The target is a metallopeptidase family protein from the Terrabacteria group: MIDVSDDDFEELVDRGLRLIPRQLLDALDNVAIVVEDHNDEDPSILGLYHGVALTERSVEWPTFLPDKISIYKDALCRYCSTHDQLVEEVAVTVVHEIGHHFGIDDARLHELGWG

The starting binder is a nanobody (VHH): EVQLVESGGGLVQPGGSLRLSCAASGFTISDYVVSWVRQAPGKGLEWIGRIIFGVLVSYNPSLKSLVTISRDNSKNTLYLQMNSLRAEDTATYYCARADEPDLFVYGGSLDGLAYWGQGTTVTVSS

Co-folded model of the target and the binder:
């Protein structure tokens, strides 16, 4: 468990996102990664893809509004013991959510620079 | 040349919604940190949120329930969706790009925002 300010957490997240190959991030269309304090339904999860929830909240919203991957600060801070571990875990969490949601297997992730 | 052009401002009644656009030219939005910032009449600049390399979105905690930042890469355009608008949301709204593609990002800091649009004005009034 680590204790960080919101500003320090944002810097650690930024360092983690820089580990993800730009080719993989650039392959995503209309998806944003957003930091949140916790998931209300399950506070233990580290991240979650929100495709359906965004489109269901707005009957009038354009379809180009982004899908969202949430990264949960409280869970990550409880899970990790060091800042370096948190940096790495951010990257792992984001790539897992991308791969799981879009059905991208390990071979394709390697072609985009992950691994 | 680097340009950012905001649009979509106007008069809106309290409780209403509005979407602002930031059209970028001279650079690709997903290569940079791009921020939304506002300035109410007679007040200082207030950071609304930022999108980092087209992926990570970070919001001012006091505004995050009211706003959504998105982008359309095919149009090189950033958006700010605002809902449940109040009179205190009356301001000039700017988009601004970081100076360099590899800029370090610190929470709600405005340091390092080098290229600004001219702004679009939102007035929330009955």
């Amino acid at each position: 468990m680590i204790d960080v300010s919101d500003d320090d957490f944002e810097e650690l997240v930024d360092r983690g996102l820089r580990l993800i190959p730009r080719q993989l991030l650039d392959a995503l269309d209309n998806v944003a990664i957003v930091v949140e304090d916790h998931n209300d339904e399950d506070p233990s999860i580290l991240g979650l893809y929100h495709g359906v929830a965004l489109t269901e909240r707005s009957v009038e919203w354009p379809t180009f509004l982004p899908d969202k991957i949430s990264i949960y600060k409280d869970a990550l801070c409880r899970y990790c013991s060091t800042h370096d571990q948190l940096v790495e875990e951010v990257a792992v969490t984001v790539v897992h959510e991308i791969g799981h949601h879009f059905g991208i297997d390990d071979a394709r992730l390697h072609e985009l620079g992950w691994g | 040349e680097v340009q950012l052009v905001e649009s979509g401002g106007g008069l809106v009644q309290p409780g209403g919604s509005l979407r602002l656009s930031c059209a970028a030219s001279g650079f690709t939005i997903s290569d940079y940190v791009v921020s939304w910032v506002r300035q109410a009449p007679g007040k200082g600049l207030e950071w609304i949120g930022r999108i980092i390399f087209g992926v990570l979105v970070s919001y001012n905690p006091s505004l995050k329930s009211l706003v959504t930042i998105s982008r359309d890469n095919s149009k090189n355009t950033l958006y700010l969706q605002m809902n449940s608008l109040r009179a205190e949301d009356t301001a000039t709204y700017y988009c601004a790009r970081a100076d360099e593609p590899d800029l370090f990002v610190y929470g709600g800091s405005l340091d390092g925002l080098a290229y600004w649009g001219q702004g679009t004005t939102v007035t929330v009034s009955s």

The site combines a helical face of the target, bearing acidic D7, E10, E11 and D14 and basic R18 and R22, with a strand running from V31 to V35. Target V13, L17, L25 and I33 supply nonpolar surface. The nanobody's CDR2 pairs with the strand, V55 and V57 forming backbone hydrogen bonds with target I33, while CDR3 reaches target E11 and R18. Numbering is sequential along each chain and follows no antibody scheme.

All structures and binding effects here are computed predictions, not experimental results. Each design is made from the template, the best variant so far, which at first is the starting nanobody.

V57A with Y106F is predicted to impair binding. In the template, V57 rests against target A32 and Y106 against target E11. Alanine offers less packing surface and phenylalanine lacks a hydroxyl, but the variant cannot be placed reliably on the target, and neither loss can be singled out.

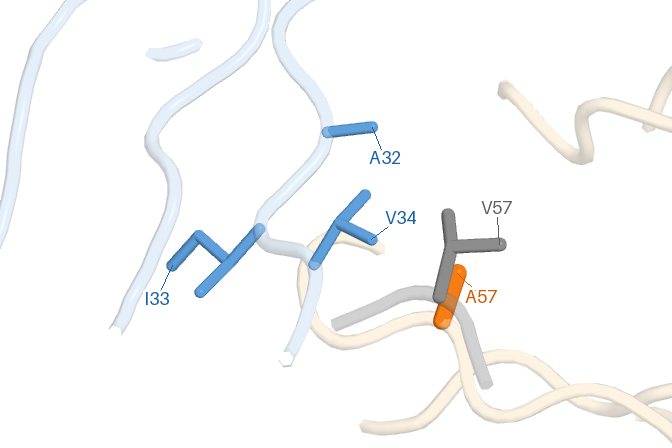
V57A beside target A32, I33 and V34, with the old side chain in gray, the new one in orange and target residues in blue. Each close-up shows one of several predicted models, with close polar atoms joined by dashes; only those that persist from model to model count as bonds in the text.

D102Y, in CDR3, underperforms in silico. The template's D102 makes a backbone hydrogen bond with target R18. An acidic residue may suit the neighborhood of that arginine better than a bulky ring, although there is no dependable structure of the variant to confirm it.

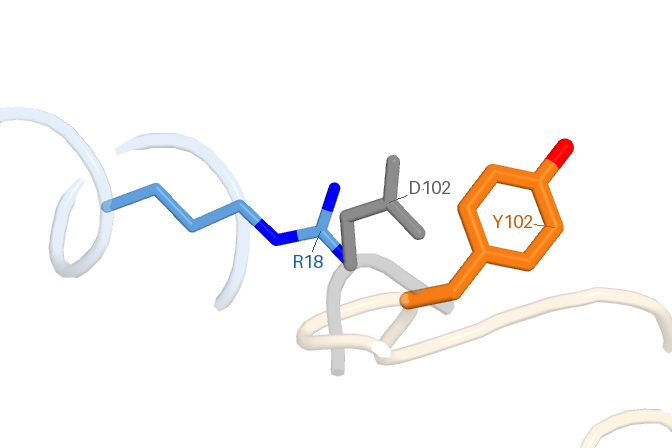
D102Y beside target R18.

Combining V55I with Y106G leaves predicted binding about the same, and the template stays. V55 lies against target I33, and isoleucine preserves its branched, nonpolar character, whereas glycine removes the ring that meets target E11. The new binding geometry is uncertain, so both edits may be tolerated or their effects may cancel.

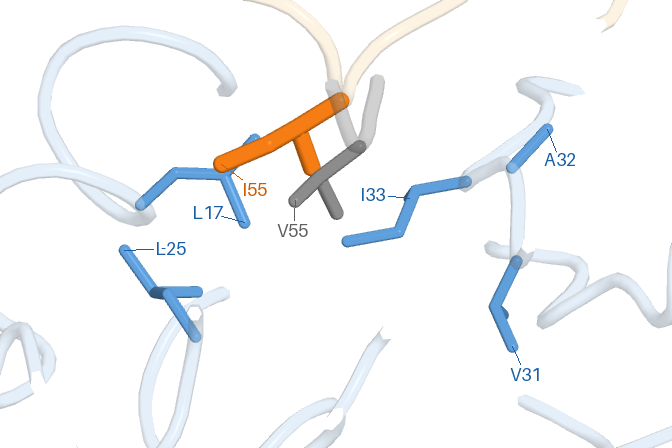
V55I among target L17, L25, V31, A32 and I33.

S58T with G107E also makes little difference in silico and is not kept. Threonine, like serine, only grazes target E10. The glutamate replaces a glycine at the fringe of target D7 and brings negative charge near both D7 and E10. Repulsion might be expected, but a flexible side chain at the rim can perhaps escape much of it.

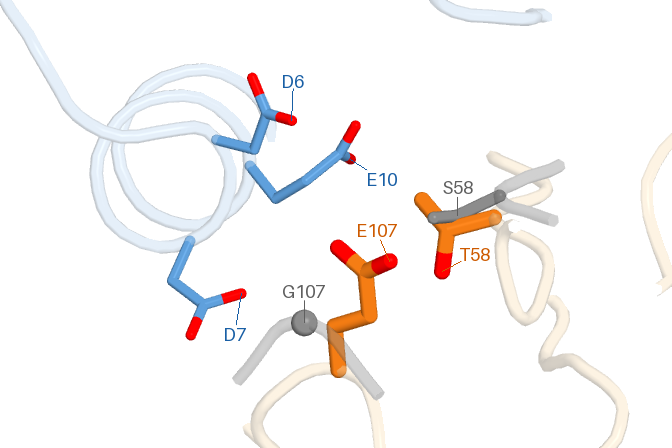
G107E and S58T near target D6, D7 and E10.

L56Y is predicted to improve binding. Leucine packs against target V13, L17 and I33, and tyrosine keeps those partners while extending to V35. Since the edit stands alone, the gain belongs to it, plausibly because the larger ring covers more of the nonpolar surface between helix and strand. The Y56 design becomes the template.

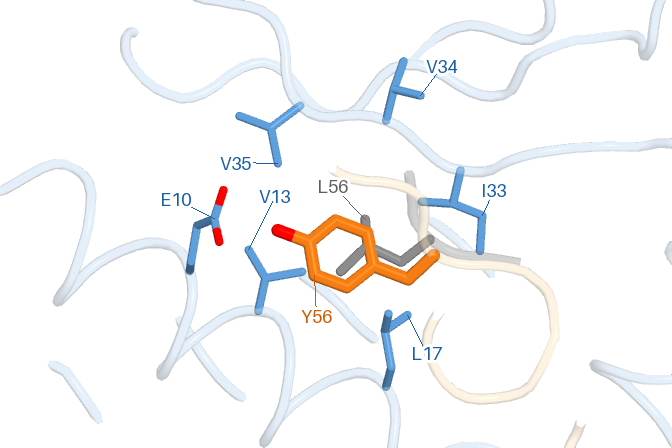
L56Y among target V13, L17, I33 and V35.

F53K with V57W underperforms by a wide margin in silico. In the template, F53 leans on target L17 and R18, and the backbone of V57 pairs with target I33. Lysine would put positive charge beside an arginine, and tryptophan could crowd the paired strands. Both explanations are tentative, as the variant has no well-defined placement.

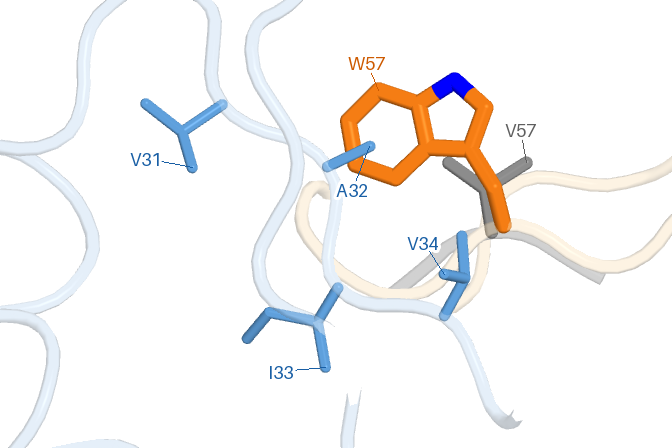
V57W beside target V31, A32, I33 and V34.

F53M with V55Y outperforms the template in silico and replaces it. Methionine retains the packing against target L17 and R18. Tyrosine gives up valine's packing with target L28 and I33, but keeps the backbone pairing and the contact with L25, and adds hydrogen bonds to target D26 and the L25 backbone. Binder K64 also gains a hydrogen bond to the backbone of target V35. The added polar contacts may explain the gain, though the edits are not separated.

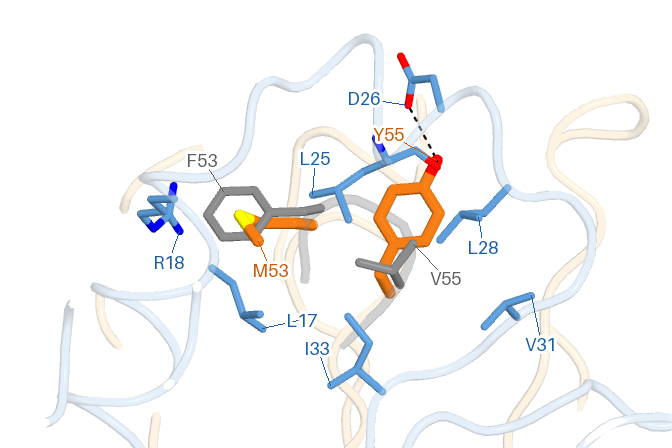
V55Y and F53M near target L17, R18, L25, D26 and I33.

Together, M53F and Y56L are predicted to impair binding. Binder position 53 stays on target R18 but exchanges L17 for D14, while position 56 exchanges target V35 for I33. New packing of binder R19 on target F64, and of binder I52 on target D14, evidently does not compensate. With contacts mostly rearranged, the cause is unclear, and the template keeps M53, Y55 and Y56.

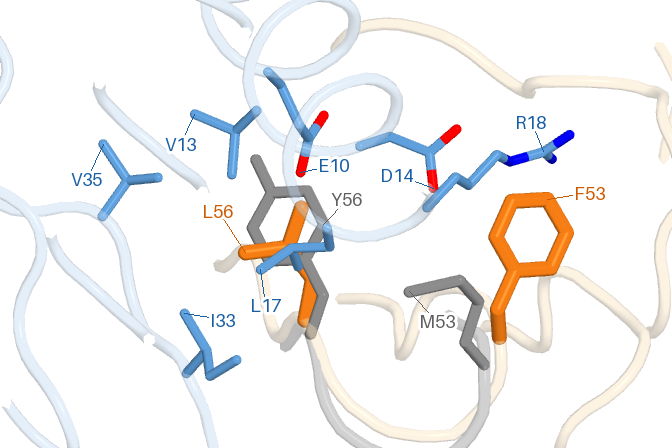
Y56L and M53F among target V13, D14, L17, R18, I33 and V35.

M53F paired with Y106P is predicted to impair binding severely. Phenylalanine holds target R18 but loses methionine's contact with L17. Proline makes no lasting contact where tyrosine lay against target E11, and it may also distort CDR3 by restricting the backbone. Either edit could contribute, despite added packing between binder Y56 and target I33.

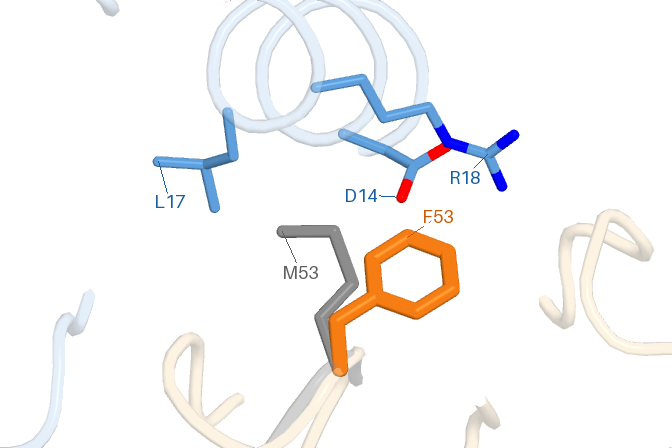
M53F beside target D14, L17 and R18.

The design carrying Y56N and Y106N greatly underperforms in silico. The template's Y56 covers target V13, D14, L17 and V35, and Y106 covers target E11. Small, polar asparagines probably replace these broad surfaces poorly, but no trustworthy arrangement of the complex emerges to show what they do.

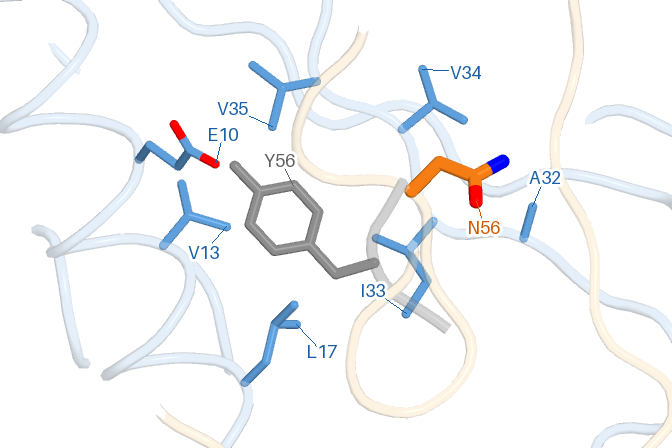
Y56N among target V13, L17, I33 and V35.

I52T with Y56L is predicted to improve binding greatly. Isoleucine only brushes target D14 and R18, whereas threonine packs against D14 and hydrogen bonds to it. Leucine meets target E10, V13 and I33, giving up tyrosine's contacts with D14, L17 and V35. Elsewhere, binder R19 gains target F64, M53 loses target L17, and binder Y55 and K64 lose their bonds to the backbones of target L25 and V35.

Tyrosine was favored over leucine when compared alone, so a small hydroxyl-bearing residue beside the aspartate is a plausible source of the gain, though the edits may depend on each other. The template now carries T52, M53, Y55 and L56.

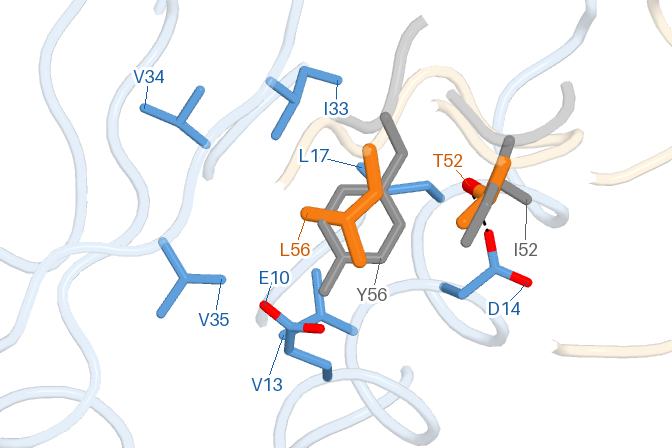
Y56L and I52T near target E10, V13, D14, L17 and I33.

V57I with S58D strongly underperforms this template in silico. V57 sits against target A32 within the strand pairing, and S58 now hydrogen bonds to target E10. Aspartate would confront that glutamate with a like charge, and isoleucine adds bulk beside the strand. These remain inferences, because the variant's position on the target is unresolved.

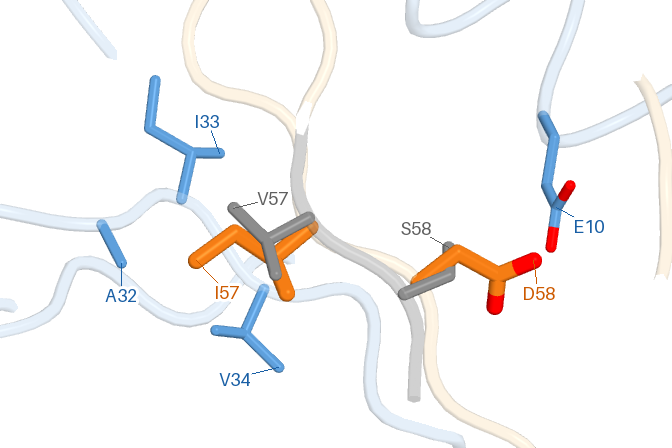
V57I and S58D beside target E10, A32, I33 and V34.

With M53D and L56W, predicted binding is essentially unchanged. Aspartate turns the packing against target R18 into a salt bridge. Tryptophan keeps target E10 and V13, leaves I33, and spreads onto D14, L17 and V35. Binder G107 gains a backbone hydrogen bond to target E10, but T52 loses its hold on target D14 and binder R19 leaves target F64. Gains and losses appear to balance, and the template is retained.

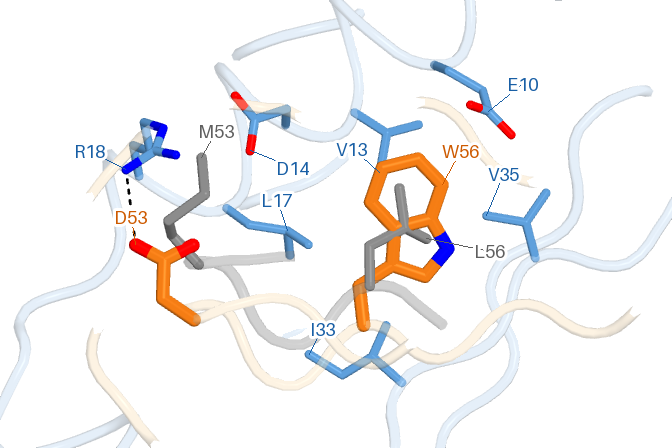
L56W and M53D among target E10, V13, D14, L17, R18 and V35.

G54E with Y55N is predicted to impair binding. Where glycine made only glancing contact, glutamate packs against target L17 and R18 and forms a salt bridge with R18, but also approaches the like charge of D14. Asparagine preserves the strand pairing and trades tyrosine's contacts with target L25 and D26 for packing on I33 and hydrogen bonds to the L28 and V31 backbones. Although L56 picks up target D14, T52 loses it and M53 loses target R18, so the new interactions may come at their neighbors' expense.

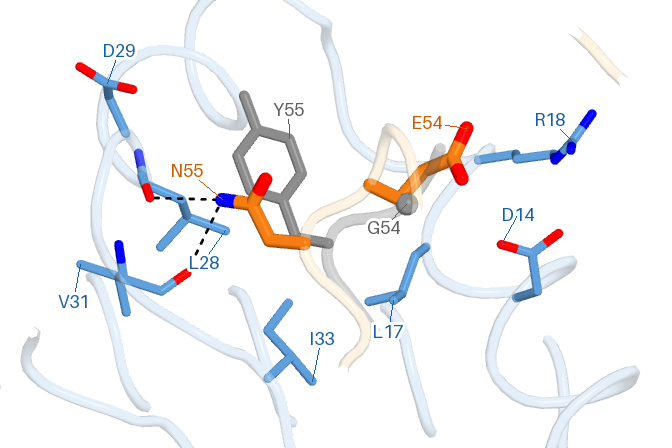
Y55N and G54E near target D14, L17, R18, L28, V31 and I33.

M53F with Y55W outperforms the template in silico, and both edits are carried forward. Phenylalanine extends methionine's contact with target R18 to R22 and L25. Tryptophan gives up tyrosine's packing on target L25 and its bond to D26, but packs against L28 and I33, hydrogen bonds to the L25 backbone and maintains the strand pairing. The rings together seem to cover this end of the site well enough to offset the loss of T52's contacts with target D14.

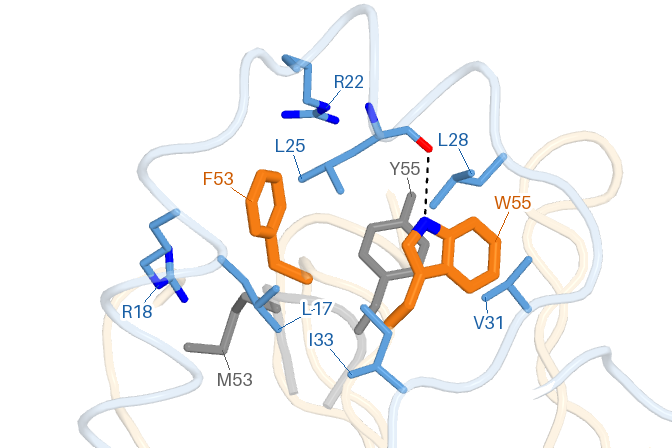
Y55W and M53F among target R18, R22, L25, L28 and I33.

W55V with Y106S is predicted to impair binding, so the template stands. Valine packs against target L25, L28 and I33 and still pairs with the strand, but lacks the indole NH that can bond to the L25 backbone. Serine touches target D7 yet loses tyrosine's packing and hydrogen bond with E11. F53 shifts from target L25 to D14, L56 gains target L17, and binder R71 bonds to the backbone of target L28, apparently without making up for the smaller side chains.

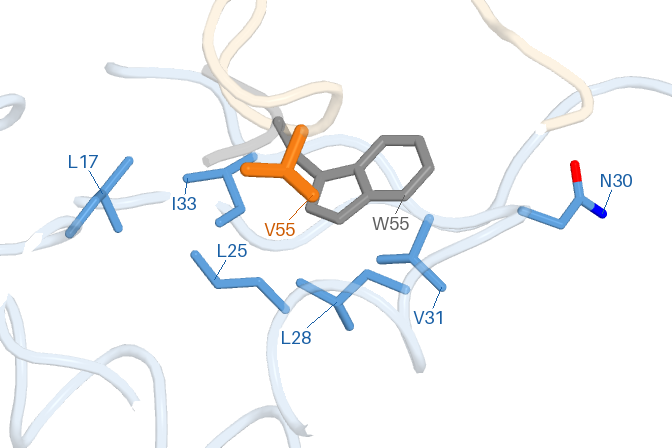
W55V beside target L17, L25, L28, V31 and I33.

The best design overall is the one produced by M53F and Y55W. It differs from the start only by I52T and V55W, far outperforms it in silico, and has a confidently modelled interface.

Its sequence is: EVQLVESGGGLVQPGGSLRLSCAASGFTISDYVVSWVRQAPGKGLEWIGRITFGWLVSYNPSLKSLVTISRDNSKNTLYLQMNSLRAEDTATYYCARADEPDLFVYGGSLDGLAYWGQGTTVTVSS

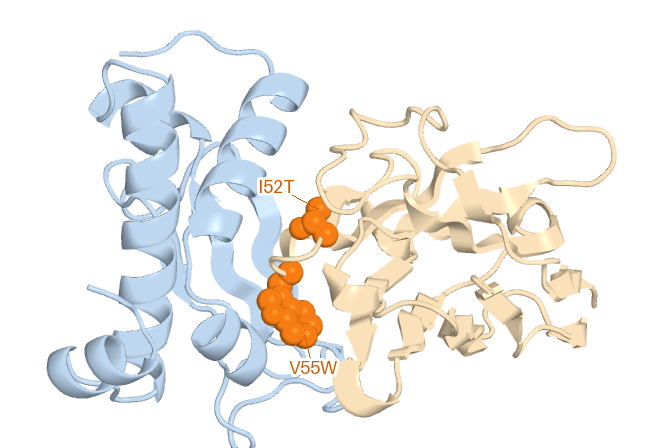
The whole final complex, with the target in pale blue, the binder in pale orange and the side chains that differ from the start, T52 and W55, as orange spheres.

The predictions favor a binder whose CDR2 pairs with the target strand, through backbone bonds from positions 55 and 57 to target I33. Position 55 does well with a large aromatic side chain that also donates a hydrogen bond. Valine remains the safest choice at 57, although its replacements all came with other edits. Position 56 suits a sizeable hydrophobic residue over target V13, with leucine or tyrosine preferred according to context. Position 53 likewise depends on its neighbors, with phenylalanine against target R18, R22 and L25 in the best design. Threonine at 52 accompanies a large predicted gain, though its bond to target D14 does not persist.

Around this core, the favored design complements the target's charges: binder D31 pairs with target R22, binder R50 and S58 engage target E10, and CDR3 lays F104 and Y106 along the acidic helix while the P101 backbone bonds to target R18. Framework T68 and S70 rest on target P66. The predictions disfavor tyrosine at 102 and, on the evidence of paired edits, caution against acidic residues at 54 or 58, lysine at 53, proline at 106, and small polar residues in place of the large side chains at 55 and 56.